Side-chain substitutions in a minibinder for the protease RseP

A tryptophan stands out at this site on RseP, the regulator of sigma-E protease of Enterobacteriaceae. It begins a largely hydrophobic stretch of helix that ends in an arginine and an aspartate, with strands and loops alongside. All structures and outcomes here are computed rather than measured, each effect coming from a comparison of predicted interfaces.

Target sequence: GSGPQIEPVLENVQPNSAASKAGLQAGDRIVKVDGQPLTQWVTFVMLVRDNPGKSLALEIERQGSPLSLTLIPESKPGNGKAIGFVGIEPKVI

Starting binder, 93 residues: MTEKETYDKILSKLLAIVSNPGLTNKEIAKKMVETLTYEFPSLPNELSLASAKLYNALLKGIKELIKKYVPKEKNKEKISVAEHAFIELLLHV

Structure prediction before any mutation:
Amino acid sequence: GSGPQIEPVLENVQPNSAASKAGLQAGDRIVKVDGQPLTQWVTFVMLVRDNPGKSLALEIERQGSPLSLTLIPESKPGNGKAIGFVGIEPKVI
Amino acid sequence: MTEKETYDKILSKLLAIVSNPGLTNKEIAKKMVETLTYEFPSLPNELSLASAKLYNALLKGIKELIKKYVPKEKNKEKISVAEHAFIELLLHV
Repeated sequence: GSGPQIEPVLENVQPNSAASKAGLQAGDRIVKVDGQPLTQWVTFVMLVRDNPGKSLALEIERQGSPLSLTLIPESKPGNGKAIGFVGIEPKVI
Repeated sequence: MTEKETYDKILSKLLAIVSNPGLTNKEIAKKMVETLTYEFPSLPNELSLASAKLYNALLKGIKELIKKYVPKEKNKEKISVAEHAFIELLLHV
């Protein structure tokens, strides 16, 4: 297909990040956020960016098993407003 | 500001960047990422699907404008630059 594809699977989790503190690990697949199935990676990115300091309830799959985690994005400076950031990179295929 | 006004504002900025003969492709990509990072509206959690739709609409829109306003021999090159910038926005969450 045309262009790279992004999977909702974590390639990297930065140490000492909001993602690390929430218990996220490389290899985790993000399945739901706040009870809603995640179908596109861009939706997750926007949820994180739009919710600095606010809890996101994650359901993930790790090695075939479901886990529930709470992710609280950090704030970083934006253009006149804070942007949420958690310290992850997705798998690109 | 309405959704259409936001779309038009961002798209106008992206077109001005991609069509600027004084910028290298690296500079164009960097400026497009900055524009998307800092100009994209912060929406409540329940509106994150609207943000994903806006992201996809902007990518489609800039590709259409490149075809229309950038010299034909540069179209493929500049579309690739725009696609890279949009993907880059999604890689550091």

Each trial modifies the parent sequence, meaning the best design so far, and its substitutions carry forward only if predicted binding improves. Substitutions always refer to the binder.

Trial 1. L49F+L90N is predicted to weaken binding. In helix 4, L90 rests against target I6, V42 and V45 and makes a backbone hydrogen bond with W41. Asparagine keeps that bond but loses both valines, suggesting that an amide suits this nonpolar patch poorly. Position 49, in helix 3, loses a faint contact with target T43 and may also contribute.

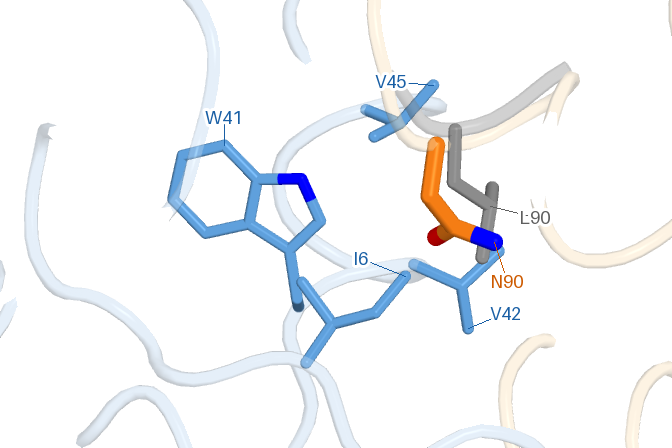
L90N with target I6, W41, V42 and V45; close-ups show the old side chain in gray, the new in orange and target residues in blue. Here and below, any dashes link polar atoms that lie close in one sampled model; the description keeps to bonds found in a majority of the models.

Trial 2. With F40Y+L90K, predicted binding is greatly reduced. In the parent sequence, F40 of helix 2 lies against target M46. The variant cannot be placed reliably, but putting a charge into the hydrophobic surroundings of L90 is a plausible cause.

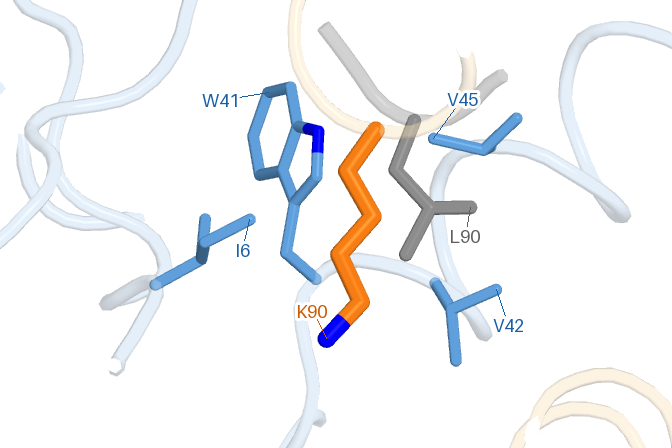
L90K with target I6, W41, V42 and V45.

Trial 3. L49V leaves predicted binding essentially unchanged. Leucine only grazes target T43, and valine finds no lasting partner. A few contacts rearrange elsewhere, but this side chain appears peripheral.

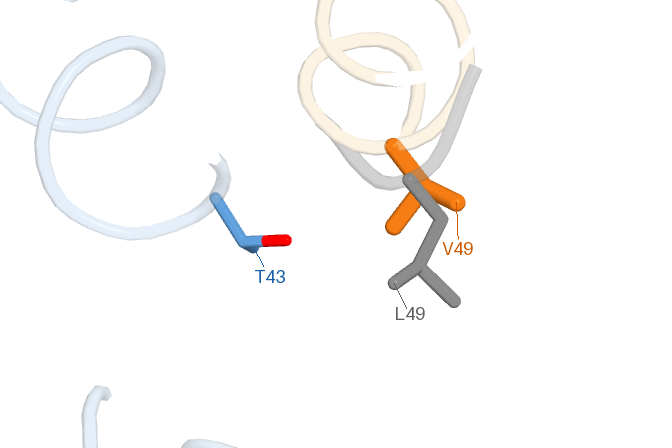
L49V beside target T43.

Trial 4. Predicted binding is about the same with S42N+L91T. S42 contacts target K81, and L91 lies against target I6 and P90. Both replacements make only glancing contacts, so neither original interaction seems essential.

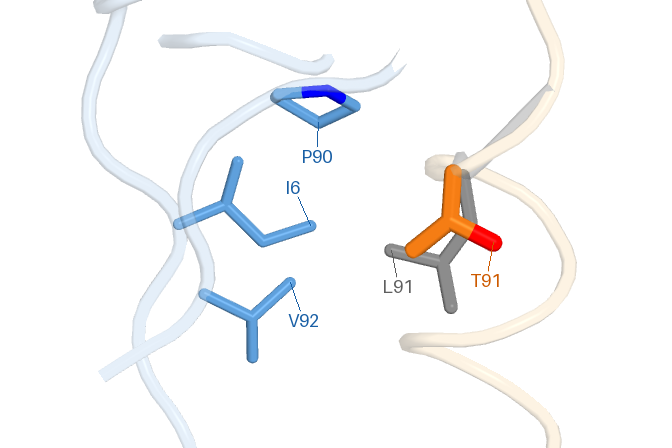
L91T with target I6, P90 and V92.

Trial 5. L91P is predicted to weaken binding sharply, and no dependable complex emerges. Since threonine is tolerated here, lost packing against target I6 and P90 is an unlikely explanation. Proline lacks a backbone NH and probably distorts the end of helix 4, next to the binder's terminal contacts.

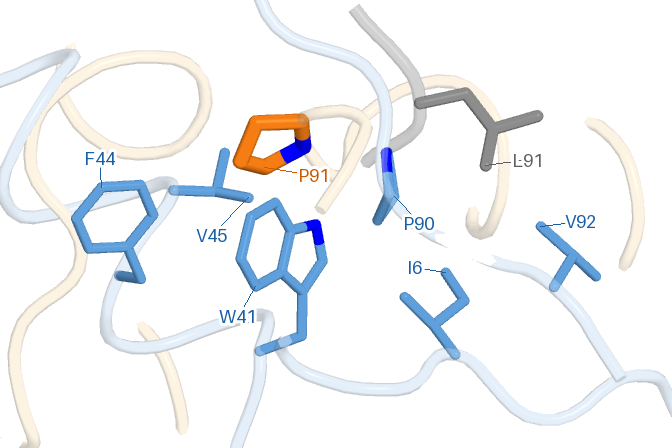
L91P laid onto the earlier pose, with target I6, W41, P90 and V92.

Trial 6. L89Y is predicted to strengthen binding. Leucine in helix 4 only brushes target V45, M46 and R49, whereas tyrosine settles against V45 and R49 and adds a backbone hydrogen bond with R49. The broad ring probably offers arginine a better surface to lie along. L89Y joins the parent sequence.

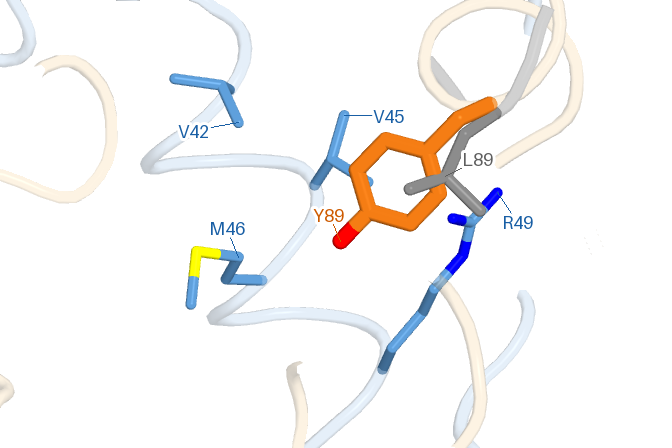
L89Y with target V42, V45, M46 and R49.

Trial 7. V93F reduces predicted binding. The terminal valine nestles among target W41, V45, V48 and I88, while its main chain hydrogen-bonds with that of V86, G87 and I88. Phenylalanine preserves these bonds but packs only against V45, and the binder shifts. The ring seems too bulky for this recess.

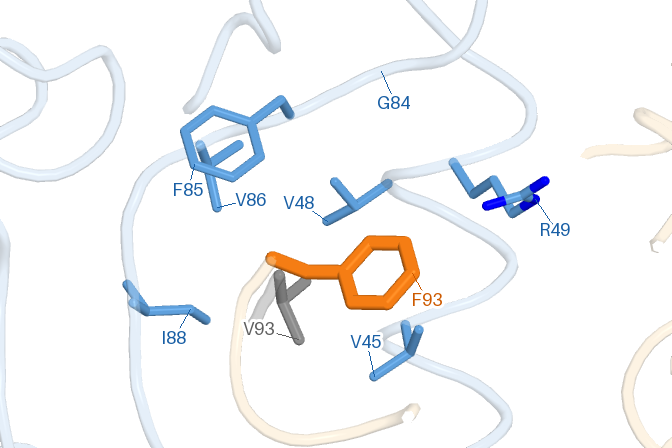
V93F with target V45, V48, V86 and I88.

Trial 8. I87A is predicted to weaken binding. Both residues touch target P4 from helix 4, so the contacts offer no clear explanation, although alanine covers less nonpolar surface.

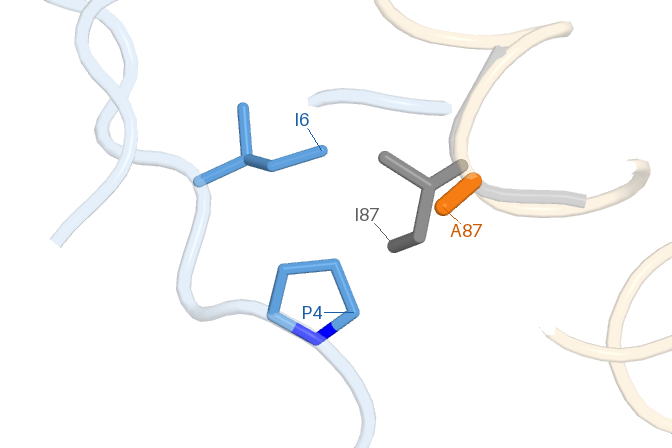
I87A with target P4 and I6.

Trial 9. Predicted binding falls with Y89L+V93M. Methionine retains the terminal contacts and also reaches target F44, but leucine gives up target V45 and R49, and the binder moves. Undoing L89Y could account for the loss, leaving methionine's own effect uncertain.

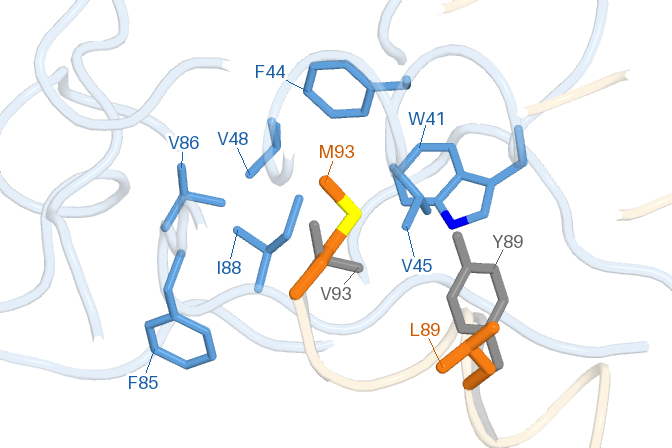
Y89L+V93M with target W41, F44, V45, V48 and I88.

Trial 10. Y38F+Y89L reduces predicted binding. In helix 2, Y38 spans target G78, N79 and I83. In the shifted complex, phenylalanine keeps only N79, adding a backbone hydrogen bond there. Position 89 again loses its partners, so the cost of removing the hydroxyl at 38 cannot be separated out.

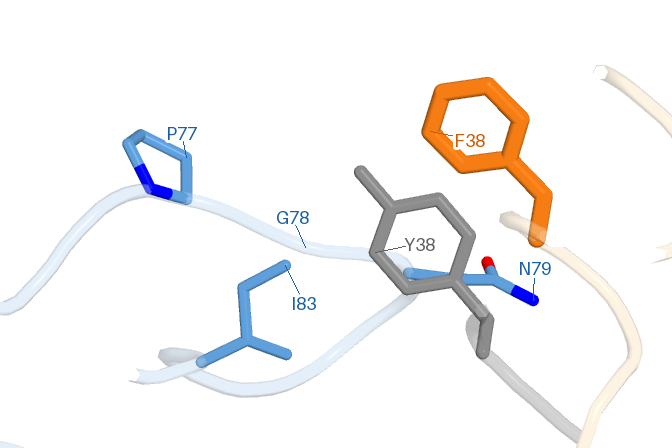
Y38F with target P77, G78, N79 and I83.

Trial 11. N56M+L90F is predicted to weaken binding greatly. N56, in helix 3, has no stable partner, while L90 fits against target I6, W41 and V42. The variant's placement is uncertain; crowding by the rigid ring is plausible, though N56M may share responsibility.

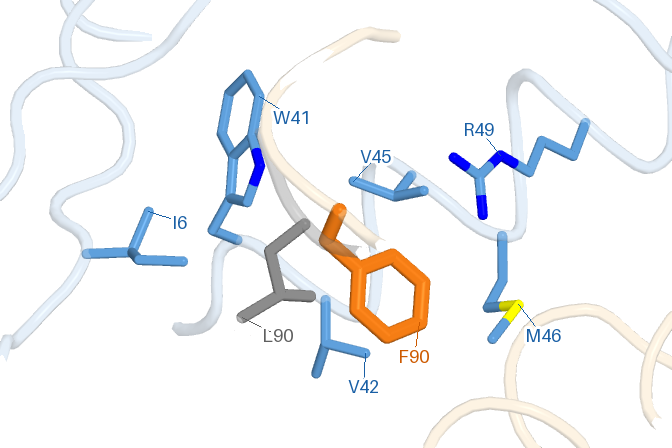
L90F with target I6, W41, V42 and V45.

Trial 12. With L90D+L91G, predicted binding drops steeply, and no trustworthy arrangement is found. The two leucines cover target I6, W41, V42 and P90. Aspartate would be costly to bury there, and glycine may loosen the helix.

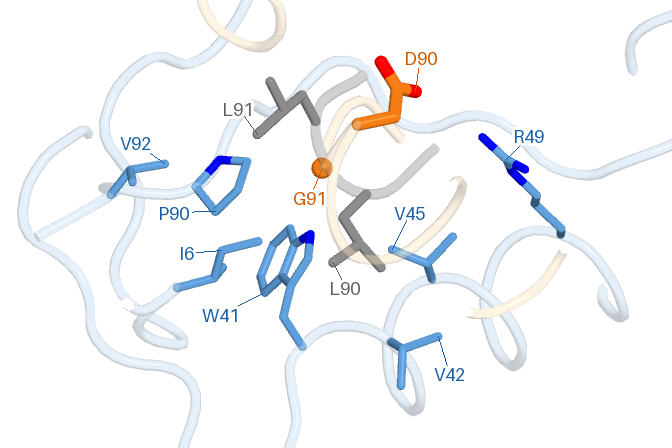
L90D+L91G with target I6, W41, V42 and P90.

Trial 13. L59E makes no appreciable difference to predicted binding. This helix 3 leucine merely skims target S2, and glutamate has no persistent contact. Its charge can probably remain in water.

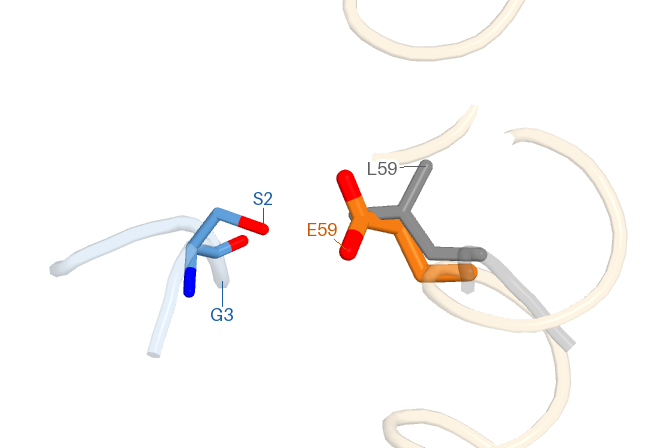
L59E near target S2 and G3.

Trial 14. F40N+L90M is predicted to weaken binding. Methionine keeps all of leucine's partners, but asparagine leaves target M46 for faint contacts with K81 and I83. Nearby binder Y38 also loses some packing. This points toward the missing ring at 40, though neither substitution is tested alone.

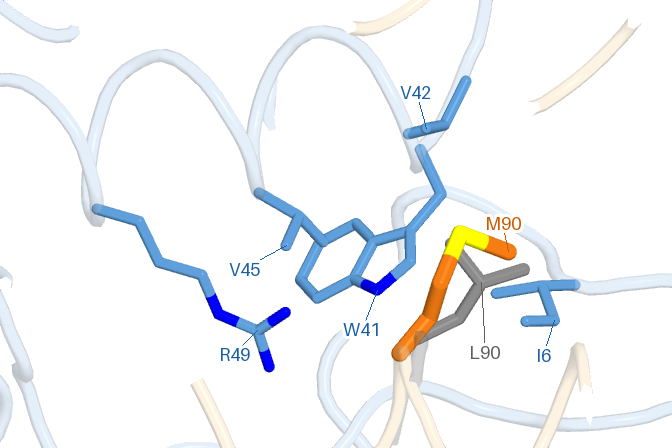
L90M with target I6, W41, V42 and V45.

Trial 15. With P41D+L91K, predicted binding is greatly improved. Proline in helix 2 hardly reaches target D50. In the repositioned binder, aspartate meets target G78, N79 and I83 and forms a main-chain hydrogen bond with N79. Replacing proline frees a backbone NH and relaxes the chain's geometry, which may help it engage this loop. Position 91 meanwhile trades target P90 for V92. Both substitutions carry forward.

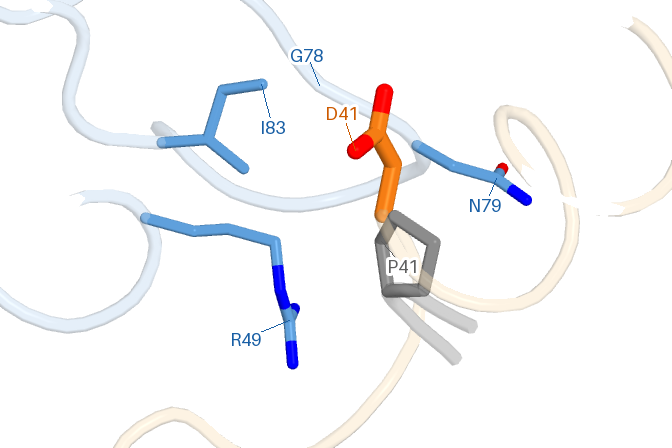
P41D with target R49, G78, N79 and I83, the old binder laid onto the new pose.

Trial 16. K91L leaves predicted binding about level, even though leucine adds target I6 and P90 to the V92 contact. This reversal separates the previous pair: the gain survives without lysine and can be assigned to P41D. The parent sequence retains K91.

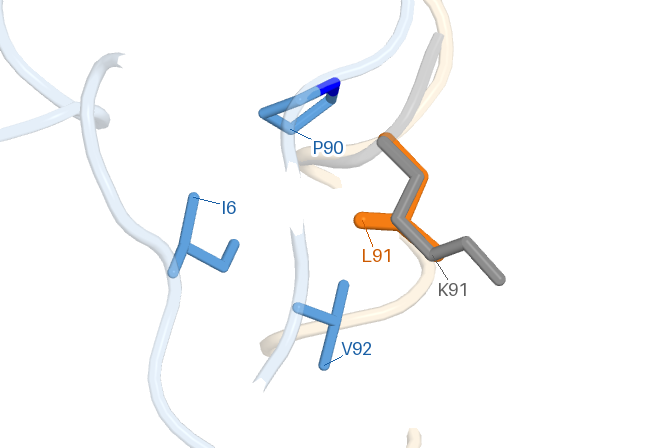
K91L with target I6, P90 and V92.

Trial 17. S51K+I87A is predicted to strengthen binding. Like serine, the helix 3 lysine contacts target M46, but it also forms a salt bridge with D50, despite the nearby positive charge of target K81. Alanine keeps target P4 and I6 and loses V92. Since I87A alone is unfavorable in an earlier parent sequence, the salt bridge is the likelier source of the gain, although S51K is never isolated. Both substitutions are kept.

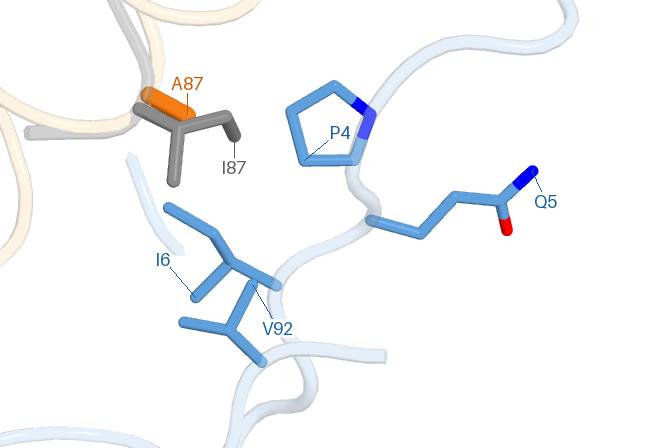
I87A with target P4, Q5, I6 and V92.

Trial 18. Predicted binding is effectively unchanged by D41E+H84N. Glutamate preserves aspartate's contacts with target N79, K81 and I83 and adds a hydrogen bond to the N79 backbone. In helix 4, asparagine loosens histidine's contact with target P4. Either both changes are tolerated or their effects cancel.

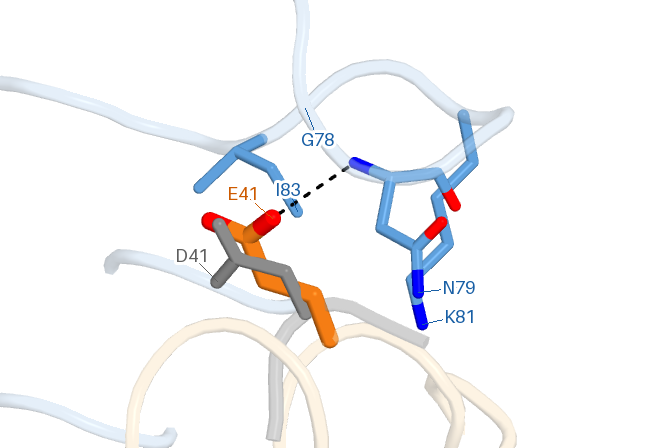
D41E with target G78, N79, K81 and I83.

The best design of the series comes from trial 17. It carries P41D+S51K+I87A+L89Y+L91K and is predicted to bind far better than the starting binder.

Final sequence: MTEKETYDKILSKLLAIVSNPGLTNKEIAKKMVETLTYEFDSLPNELSLAKAKLYNALLKGIKELIKKYVPKEKNKEKISVAEHAFAEYLKHV

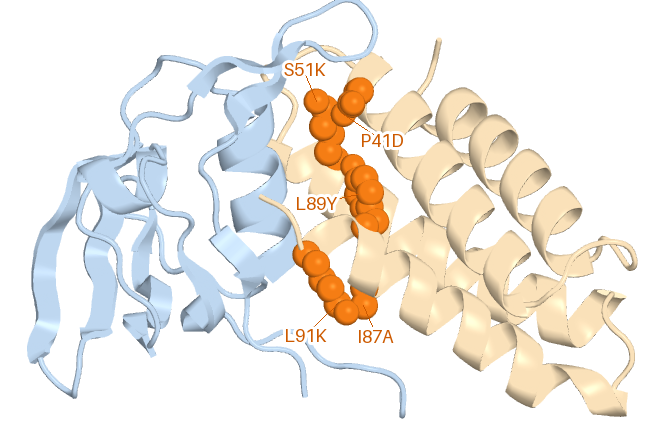
The final complex, with the target pale blue, the binder pale orange and side chains that differ from the start as orange spheres.

Against this target, the predictions favor aliphatic side chains around W41: leucine at binder position 90, and a compact valine at 93, whose backbone pairs with target V86 to I88. Along the target helix they favor tyrosine at 89 against R49 and, with less direct evidence, phenylalanine at 40 against M46 and lysine at 51 beside D50. The largest predicted gain comes from replacing proline at 41 with aspartate, which meets the target's N79 loop; glutamate appears acceptable too.

Binder positions 49, 59 and 91 allow some variation. The predictions argue against proline at 91, phenylalanine at 93 and trimming 87 to alanine on its own. Every variant that replaces L90 also fares worse, most severely those with a charge or an aromatic ring there, although each carries a second substitution.